# Tuning a nanobody against a DUF4258 protein

The starting design is a 114-residue nanobody, modelled with all three binding loops against its target, a DUF4258 domain-containing protein from a Candidatus Lindowbacteria bacterium. All structures and outcomes here are computed predictions, not measurements.

Target sequence: MTIIITRNAAMHILKHAVSTQEIRQAERDPVRVIARSRAAFNIVYARTHAGRLLVIVIERRPAGQFLITARDMAPWEKRFYRKKRKTRREDETD

Starting nanobody: QVQLVESGGGLVQVGGSLRLSCVVSGSLFSFLSVGWYRQAPGKRREMVADINDIGDTKYAGSVKGRFTISRDNAKKTSYLQMNNVKPEDTGVYYCRLGLYRAYWGQGTQVTVSS

Structure prediction before any mutation:
Amino acid sequence: MTIIITRNAAMHILKHAVSTQEIRQAERDPVRVIARSRAAFNIVYARTHAGRLLVIVIERRPAGQFLITARDMAPWEKRFYRKKRKTRREDETD
Amino acid sequence: QVQLVESGGGLVQVGGSLRLSCVVSGSLFSFLSVGWYRQAPGKRREMVADINDIGDTKYAGSVKGRFTISRDNAKKTSYLQMNNVKPEDTGVYYCRLGLYRAYWGQGTQVTVSS
């Protein structure tokens, strides 16, 4: 599902030096890792085309999935992502 | 699951200081805004202070210069430092996490006495 990016969210992630183009690249990362929260949030760990490793937080709302924030991965998040990408099933379909 | 637990409330003399803490469970703390709200007897719950994931702060006019909000992402904790307290600061103080969907703590009582 496509991430909904409001003007306010786009401006907010610029404070982390993250562009909306980078969000679209990360959204299409075939080895992205998604952690679903019971609190209606998804935490997406993904890589941009340039190899930048991002943490993207999305809220599931009635109108769709909305971008809340995005930033670079911390060191422990990079280790988590790299470990999990090898075990991600390549045949996963929606 | 997200749970918020406030602590540090109690009795404080006019002009005194008190520090409130809000400990948040779960992995979402560092990503979301944290707010402190208060409700006095017979009044609506009102915003006191807010701090976003980057550290930008906002304050109600009635507390500017007296209260300071902060956060420690490693401890998943927000603090509200209350200095030079006044009788009108009496109320139940609530911690709030999130924006569209908000998560609330149970509240901690602050009573300002002369």
């Amino acid at each position: 599902m496509t991430i909904i990016i409001t003007r306010n969210a786009a401006m907010h992630i610029l404070k982390h030096a993250v562009s909306t183009q980078e969000i679209r690249q990360a959204e299409r990362d075939p080895v992205r890792v998604i952690a679903r929260s019971r609190a209606a949030f998804n935490i997406v760990y993904a890589r941009t085309h340039a190899g930048r490793l991002l943490v993207i937080v999305i809220e599931r709302r009635p109108a769709g999935q909305f971008l809340i924030t995005a930033r670079d991965m911390a060191p422990w998040e990079k280790r988590f992502y790299r470990k999990k990408r090898k075990t991600r099933r390549e045949d996963e379909t929606d | 699951q997200v749970q918020l637990v406030e602590s540090g409330g109690g009795l404080v003399q006019v002009g005194g200081s008190l520090r409130l803490s809000c400990v948040v469970s779960g992995s979402l703390f560092s990503f979301l805004s944290v707010g402190w709200y208060r409700q006095a007897p017979g009044k609506r719950r009102e915003m006191v202070a807010d701090i976003n994931d980057i550290g930008d702060t906002k304050y109600a006019g009635s507390v500017k210069g007296r209260f300071t909000i902060s956060r420690d992402n490693a401890k998943k904790t927000s603090y509200l430092q209350m200095n030079n307290v006044k009788p009108e600061d009496t109320g139940v103080y609530y911690c709030r996490l999130g924006l569209y969907r908000a998560y609330w703590g149970q509240g901690t009582q602050v009573t300002v006495s002369s």

CDR1 lies across the target's strands, touching Phe41, Ile43, Val55, Val57, Thr69 and Arg71. CDR2 meets a helix carrying His12, Lys15 and His16, while CDR3 reaches Ala39, Glu59, Arg61 and Pro62. Numbering is sequential along each chain, not by an antibody scheme.

Every mutation is in the nanobody, and each variant is built on the best design so far, called the working design.

## 1. Position 31

Phe31 in CDR1 rests on the target's Val55, Val57, Thr69 and Arg71. Is phenylalanine 31 to valine tolerated without loss of predicted affinity?

Result: No, predicted affinity falls sharply.

The model finds no reliable placement for the nanobody. Valine probably gives up the ring's reach without supplying another interaction in return.

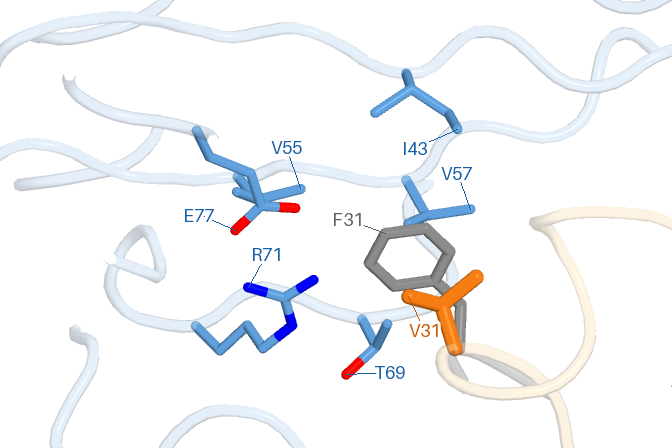
Phenylalanine 31 to valine near the target's Val55, Val57, Thr69 and Arg71, with the old side chain gray, the new one orange and target residues blue. Here and below, any dashes link polar atoms that lie close in one sampled model; the discussion ignores those that don't recur across predictions.

## 2. Position 53

Asp53 in CDR2 hydrogen-bonds to the target's His12, His16 and Thr69. Does aspartate 53 to glutamate make a better or a worse predicted binder?

Result: A much worse one.

No convincing complex forms. The charge is unchanged, so the extra methylene likely pushes the carboxylate out of register with its partners.

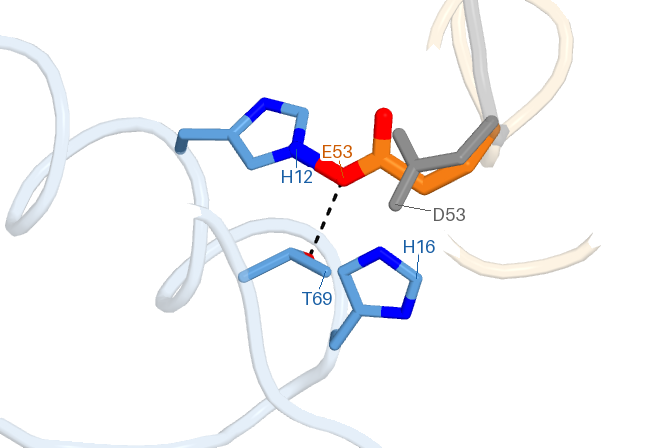
Aspartate 53 to glutamate, with the target's His12, His16 and Thr69.

## 3. Position 31

Phe31 still lies against the target's valines, Thr69 and Arg71. Does the phenylalanine 31 to aspartate variant retain less predicted affinity than the working design?

Result: No, it holds more, and becomes the working design.

Asp31 keeps contact with Val57 and forms a salt bridge with Arg71, while the nanobody's Leu32 slips off target Phe41. Pairing with the arginine seems worth more than the lost hydrophobic packing.

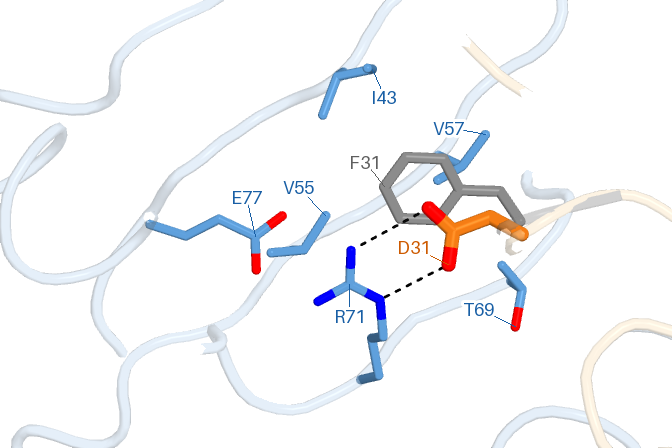
Phenylalanine 31 to aspartate among the target's Ile43, Val55, Val57, Thr69, Arg71 and Glu77.

## 4. Position 31

Asp31 now touches target Val57 and pairs with Arg71. Is aspartate 31 to asparagine harmful or helpful?

Result: Very harmful, the model suggests.

Asn31 still touches Val57, but the salt bridge becomes a neutral hydrogen bond, and the nanobody's Asp53 loses its bond to target His16. The two side chains are nearly the same shape, which points to charge as aspartate's advantage.

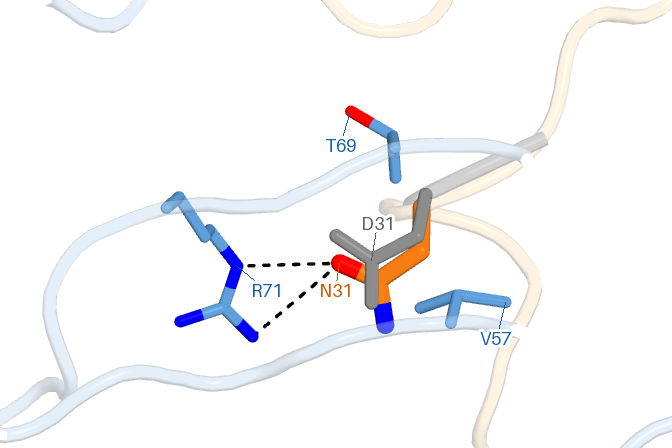
Aspartate 31 to asparagine beside the target's Val57, Thr69 and Arg71.

## 5. Positions 52 and 54

In CDR2, Asn52 only grazes the target's His12, while Ile54 lies against His12, Lys15 and His16. How should a variant combining asparagine 52 to aspartate and isoleucine 54 to valine rank in predicted binding?

Result: Above the working design, so both mutations carry forward.

Asp52 settles against His12 and forms a salt bridge with Lys15; Val54 keeps Lys15 and His16. In CDR1, Asp31 gains target Thr69 and Leu32 regains Phe41, though CDR3 loses some contact with Glu59. The added charge pair is a plausible cause, but the two mutations cannot be credited separately.

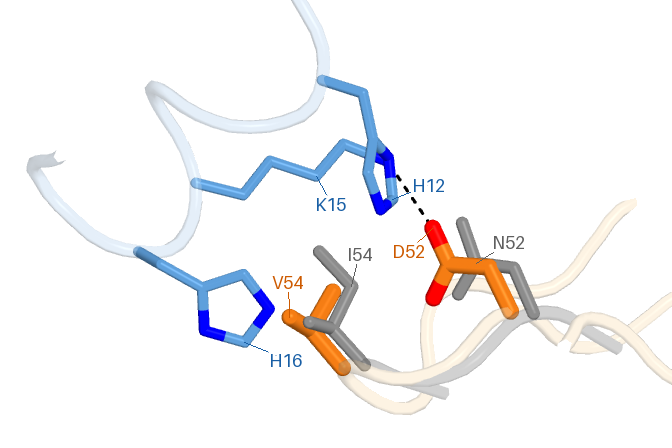
Asparagine 52 to aspartate and isoleucine 54 to valine, facing the target's His12, Lys15 and His16.

## 6. Position 56

Asp56 in CDR2 also makes a salt bridge with the target's Lys15. Does predicted binding get worse or better with aspartate 56 to isoleucine?

Result: Far worse, most likely.

The model can no longer dock the nanobody with confidence. Isoleucine cannot pair with lysine, and Asp52 alone apparently does not make up the loss.

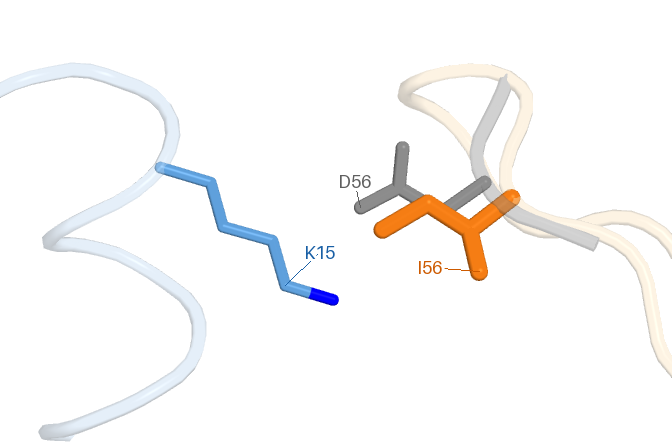
Aspartate 56 to isoleucine near the target's Lys15.

## 7. Positions 26 and 103

Gly26 in CDR1 brushes the target's Arg38. Tyr103 in CDR3 touches Ala39 and Phe41 and hydrogen-bonds to the Ala40 backbone. Are glycine 26 to leucine and tyrosine 103 to histidine tolerated together?

Result: Yes, with predicted affinity about unchanged. The working design stays.

Leu26 reaches Phe41, while His103 makes no lasting contact. Elsewhere, the nanobody's Leu28 gains target Ile43 and Tyr100 bonds to Glu59 through the backbone, but Asp31 leaves Thr69. Gains and losses may simply cancel.

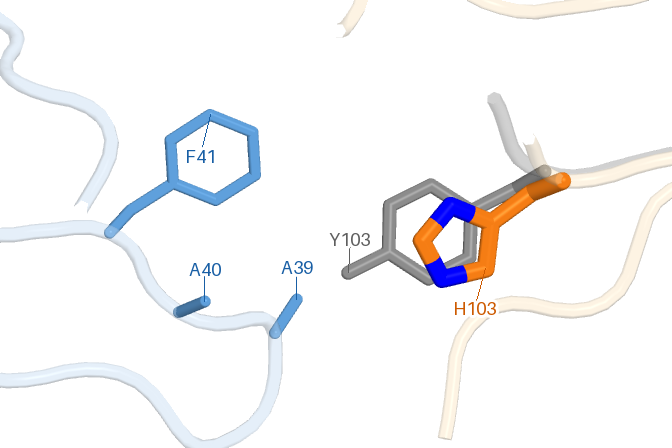
Tyrosine 103 to histidine, with the target's Ala39, Ala40 and Phe41.

## 8. Positions 31 and 54

Asp31 touches the target's Val57 and Thr69 and pairs with Arg71; Val54 rests on Lys15 and His16. Do aspartate 31 to phenylalanine and valine 54 to isoleucine, both starting residues, make a better or a worse predicted binder?

Result: A far worse one.

Phe31 spreads over Ile43, Val55, Val57 and Thr69, and Ile54 keeps valine's partners. The nanobody's framework residue Val2 leaves target Ala39. Given variants 3 and 4, the missing Arg71 salt bridge is the main suspect, although isoleucine may contribute.

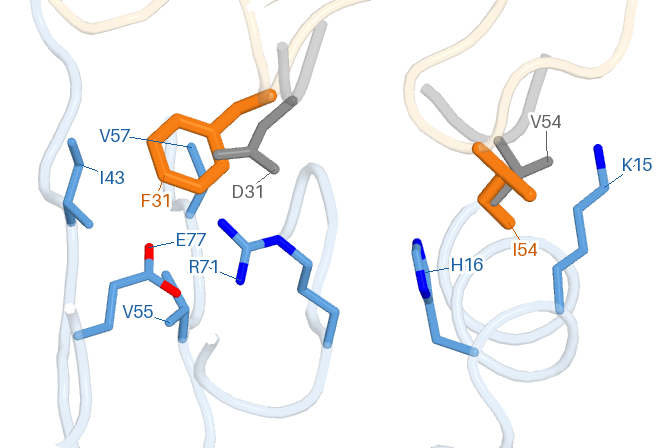
Aspartate 31 to phenylalanine and valine 54 to isoleucine, with target residues including Lys15, His16, Val57 and Arg71.

## 9. Positions 26 and 52

Gly26 hardly reaches the target's Arg38, while Asp52 touches His12 and pairs with Lys15. With glycine 26 to phenylalanine and aspartate 52 to glutamate, does the nanobody retain less predicted affinity?

Result: Yes, it retains less.

Phe26 lands on Ala39 and Phe41, and Glu52 keeps both of aspartate's interactions. Small gains and losses appear elsewhere, but the contacts offer no clear explanation for the drop.

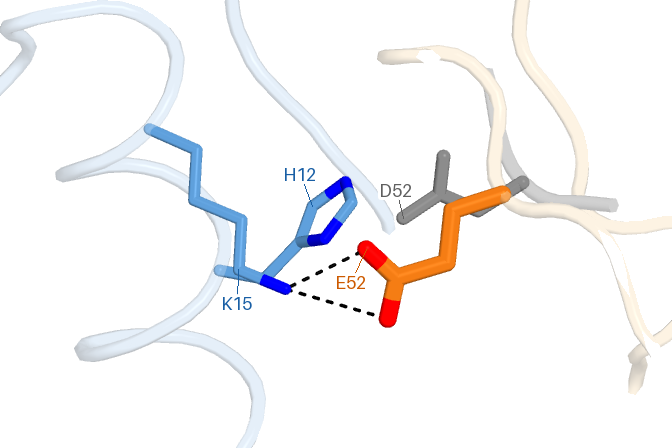
Aspartate 52 to glutamate beside the target's His12 and Lys15.

## 10. Position 101

Arg101 in CDR3 holds the target's Glu59 only through a backbone hydrogen bond. Is arginine 101 to threonine harmful or helpful?

Result: Helpful, by the prediction. This becomes the working design.

Thr101 keeps that bond and adds hydrogen bonds to Glu59 and Arg61. Its neighbor Tyr100 gains contact with target Phe66 and Ile68 and bonds to the Leu67 backbone. A short hydroxyl side chain can both donate and accept, which probably suits this mixed-charge patch and lets the loop sit closer.

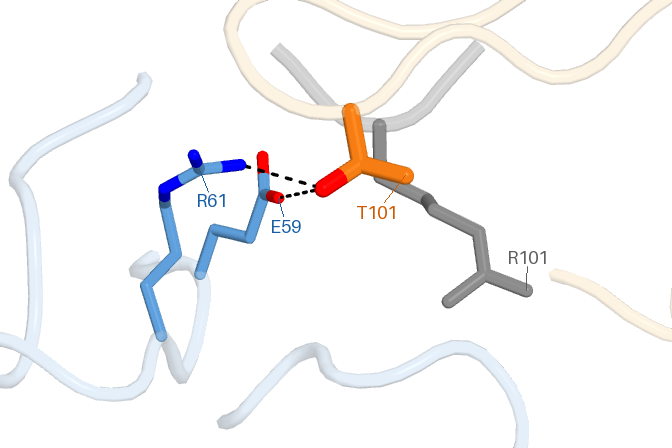
Arginine 101 to threonine, with the target's Glu59 and Arg61.

## 11. Positions 54 and 56

Val54 leans on the target's Lys15 and His16, and Asp56 pairs with Lys15. Where does a variant with valine 54 to isoleucine and aspartate 56 to isoleucine rank in predicted binding?

Result: Far below the working design.

No dependable binding mode emerges. The position 56 mutation did this alone in variant 6, so losing its salt bridge is probably explanation enough.

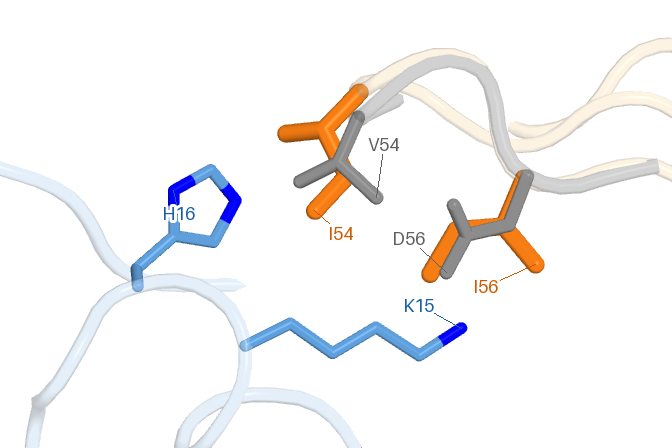
Valine 54 to isoleucine and aspartate 56 to isoleucine, laid onto the earlier design's pose near the target's Lys15 and His16.

## 12. Position 53

Asp53 links the target's helix to its strands by bonding to His12, His16 and Thr69. Does predicted binding get worse or better with aspartate 53 to serine?

Result: Much worse, most likely.

Ser53 keeps only the His12 bond, and the nanobody's Val2, Asp31 and Tyr100 each lose a contact. Together with the glutamate variant, this suggests the site needs both aspartate's carboxylate and its length.

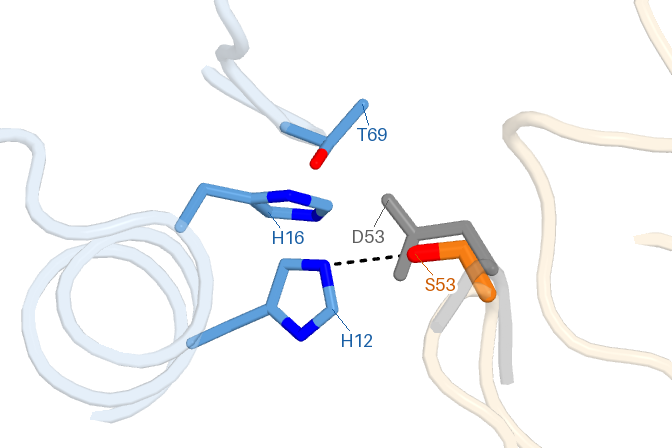
Aspartate 53 to serine, with the target's His12, His16 and Thr69.

## 13. Position 26

Gly26 now just skims the target's Ala39. Is glycine 26 to phenylalanine tolerated on its own?

Result: Yes, predicted affinity is about the same. The working design keeps its glycine.

Phe26 lies against Arg38 and Phe41, and the nanobody's Leu32 gains target Ile68. However, Val2 leaves Ala39, and Asp31 and Asp53 pack less against Thr69, perhaps offsetting the gain. This tolerance hints that Glu52 caused the drop in variant 9, though the background differs.

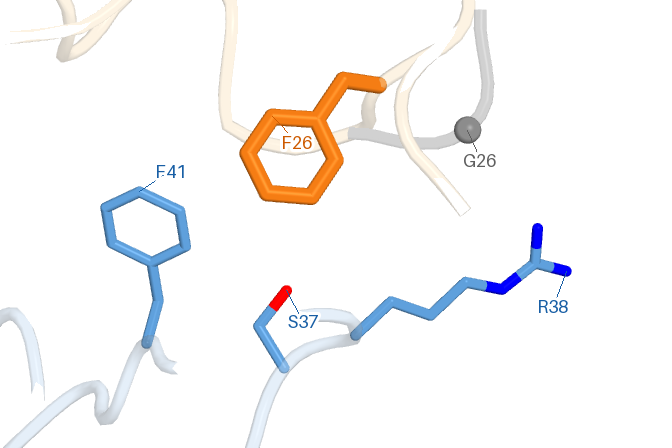
Glycine 26 to phenylalanine near the target's Ser37, Arg38 and Phe41, with the old binder laid onto the new pose.

## 14. Position 103

Tyr103 now rests on the target's Phe41. Does tyrosine 103 to phenylalanine make a better or a worse predicted binder?

Result: A worse one.

Phe103 touches Ala39 and Phe41, but the nanobody's Val2 leaves Ala39 and its Leu99 leaves Ile68. The hydroxyl has no hydrogen bond to the target in the working design, so the contacts do not readily explain why removing it matters.

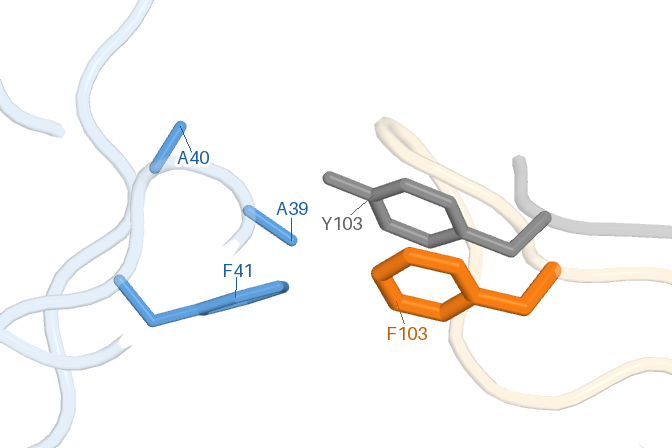
Tyrosine 103 to phenylalanine beside the target's Ala39, Ala40 and Phe41.

## 15. Positions 32 and 101

Leu32 in CDR1 touches the target's Phe41, and Thr101 bonds to Glu59 and Arg61. With leucine 32 to threonine and threonine 101 to asparagine, does the nanobody retain less predicted affinity?

Result: Yes, far less.

The model settles on no trustworthy arrangement. Threonine offers Phe41 less hydrophobic surface, and asparagine may misplace the hydrogen bonds at 101; either or both could be responsible.

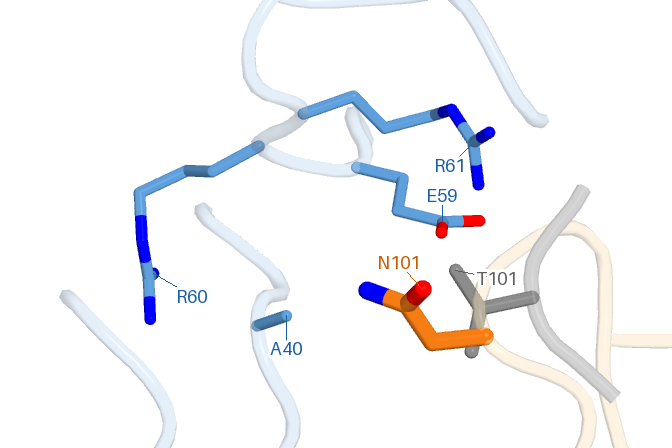
Threonine 101 to asparagine, laid onto the earlier design's pose near the target's Ala40, Glu59, Arg60 and Arg61.

## 16. Position 100

Tyr100 in CDR3 touches the target's Thr6, Glu59, Arg61, Phe66 and Ile68, with hydrogen bonds to Thr6, Glu59 and the Leu67 backbone. Is tyrosine 100 to histidine harmful or helpful?

Result: Harmful, according to the model.

His100 touches and hydrogen-bonds to Arg61 alone. The smaller ring probably cannot span the site that tyrosine fills.

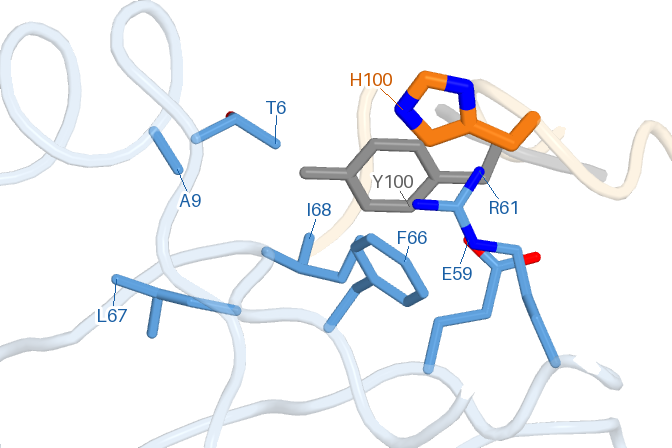
Tyrosine 100 to histidine, with target residues including Thr6, Glu59, Arg61, Phe66, Leu67 and Ile68.

## The final design

The best design is variant 10, carrying Asp31, Asp52, Val54 and Thr101. Its modelled interface is confident, and it is predicted to bind far better than the starting design.

Final nanobody: QVQLVESGGGLVQVGGSLRLSCVVSGSLFSDLSVGWYRQAPGKRREMVADIDDVGDTKYAGSVKGRFTISRDNAKKTSYLQMNNVKPEDTGVYYCRLGLYTAYWGQGTQVTVSS

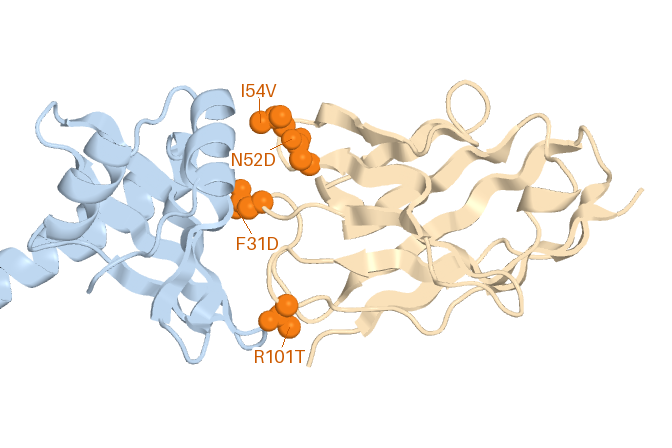
The final complex, with the target pale blue, the nanobody pale orange and side chains that differ from the start as orange spheres.

## What this target wants

Above all, the predictions favor aspartates facing the target's basic and polar residues: nanobody position 31 for Arg71, 56 for Lys15, and 53 for His12, His16 and Thr69. Asp52 and Val54 suit the same helix, though they improved the design only as a tested pair.

In CDR3, they favor tyrosine at 100, reaching from the target's Thr6 to Ile68, and threonine at 101, bonding to Glu59 and Arg61. Around target Phe41, the nanobody's Leu28, Leu32 and Tyr103 supply hydrophobic packing, while extra bulk at 26 brings no clear predicted gain.

The changes to avoid, by these predictions, are removing the charge at 31, 53 or 56, lengthening the side chain at 53 and possibly 52, shrinking the ring at 100, and replacing Tyr103 with phenylalanine.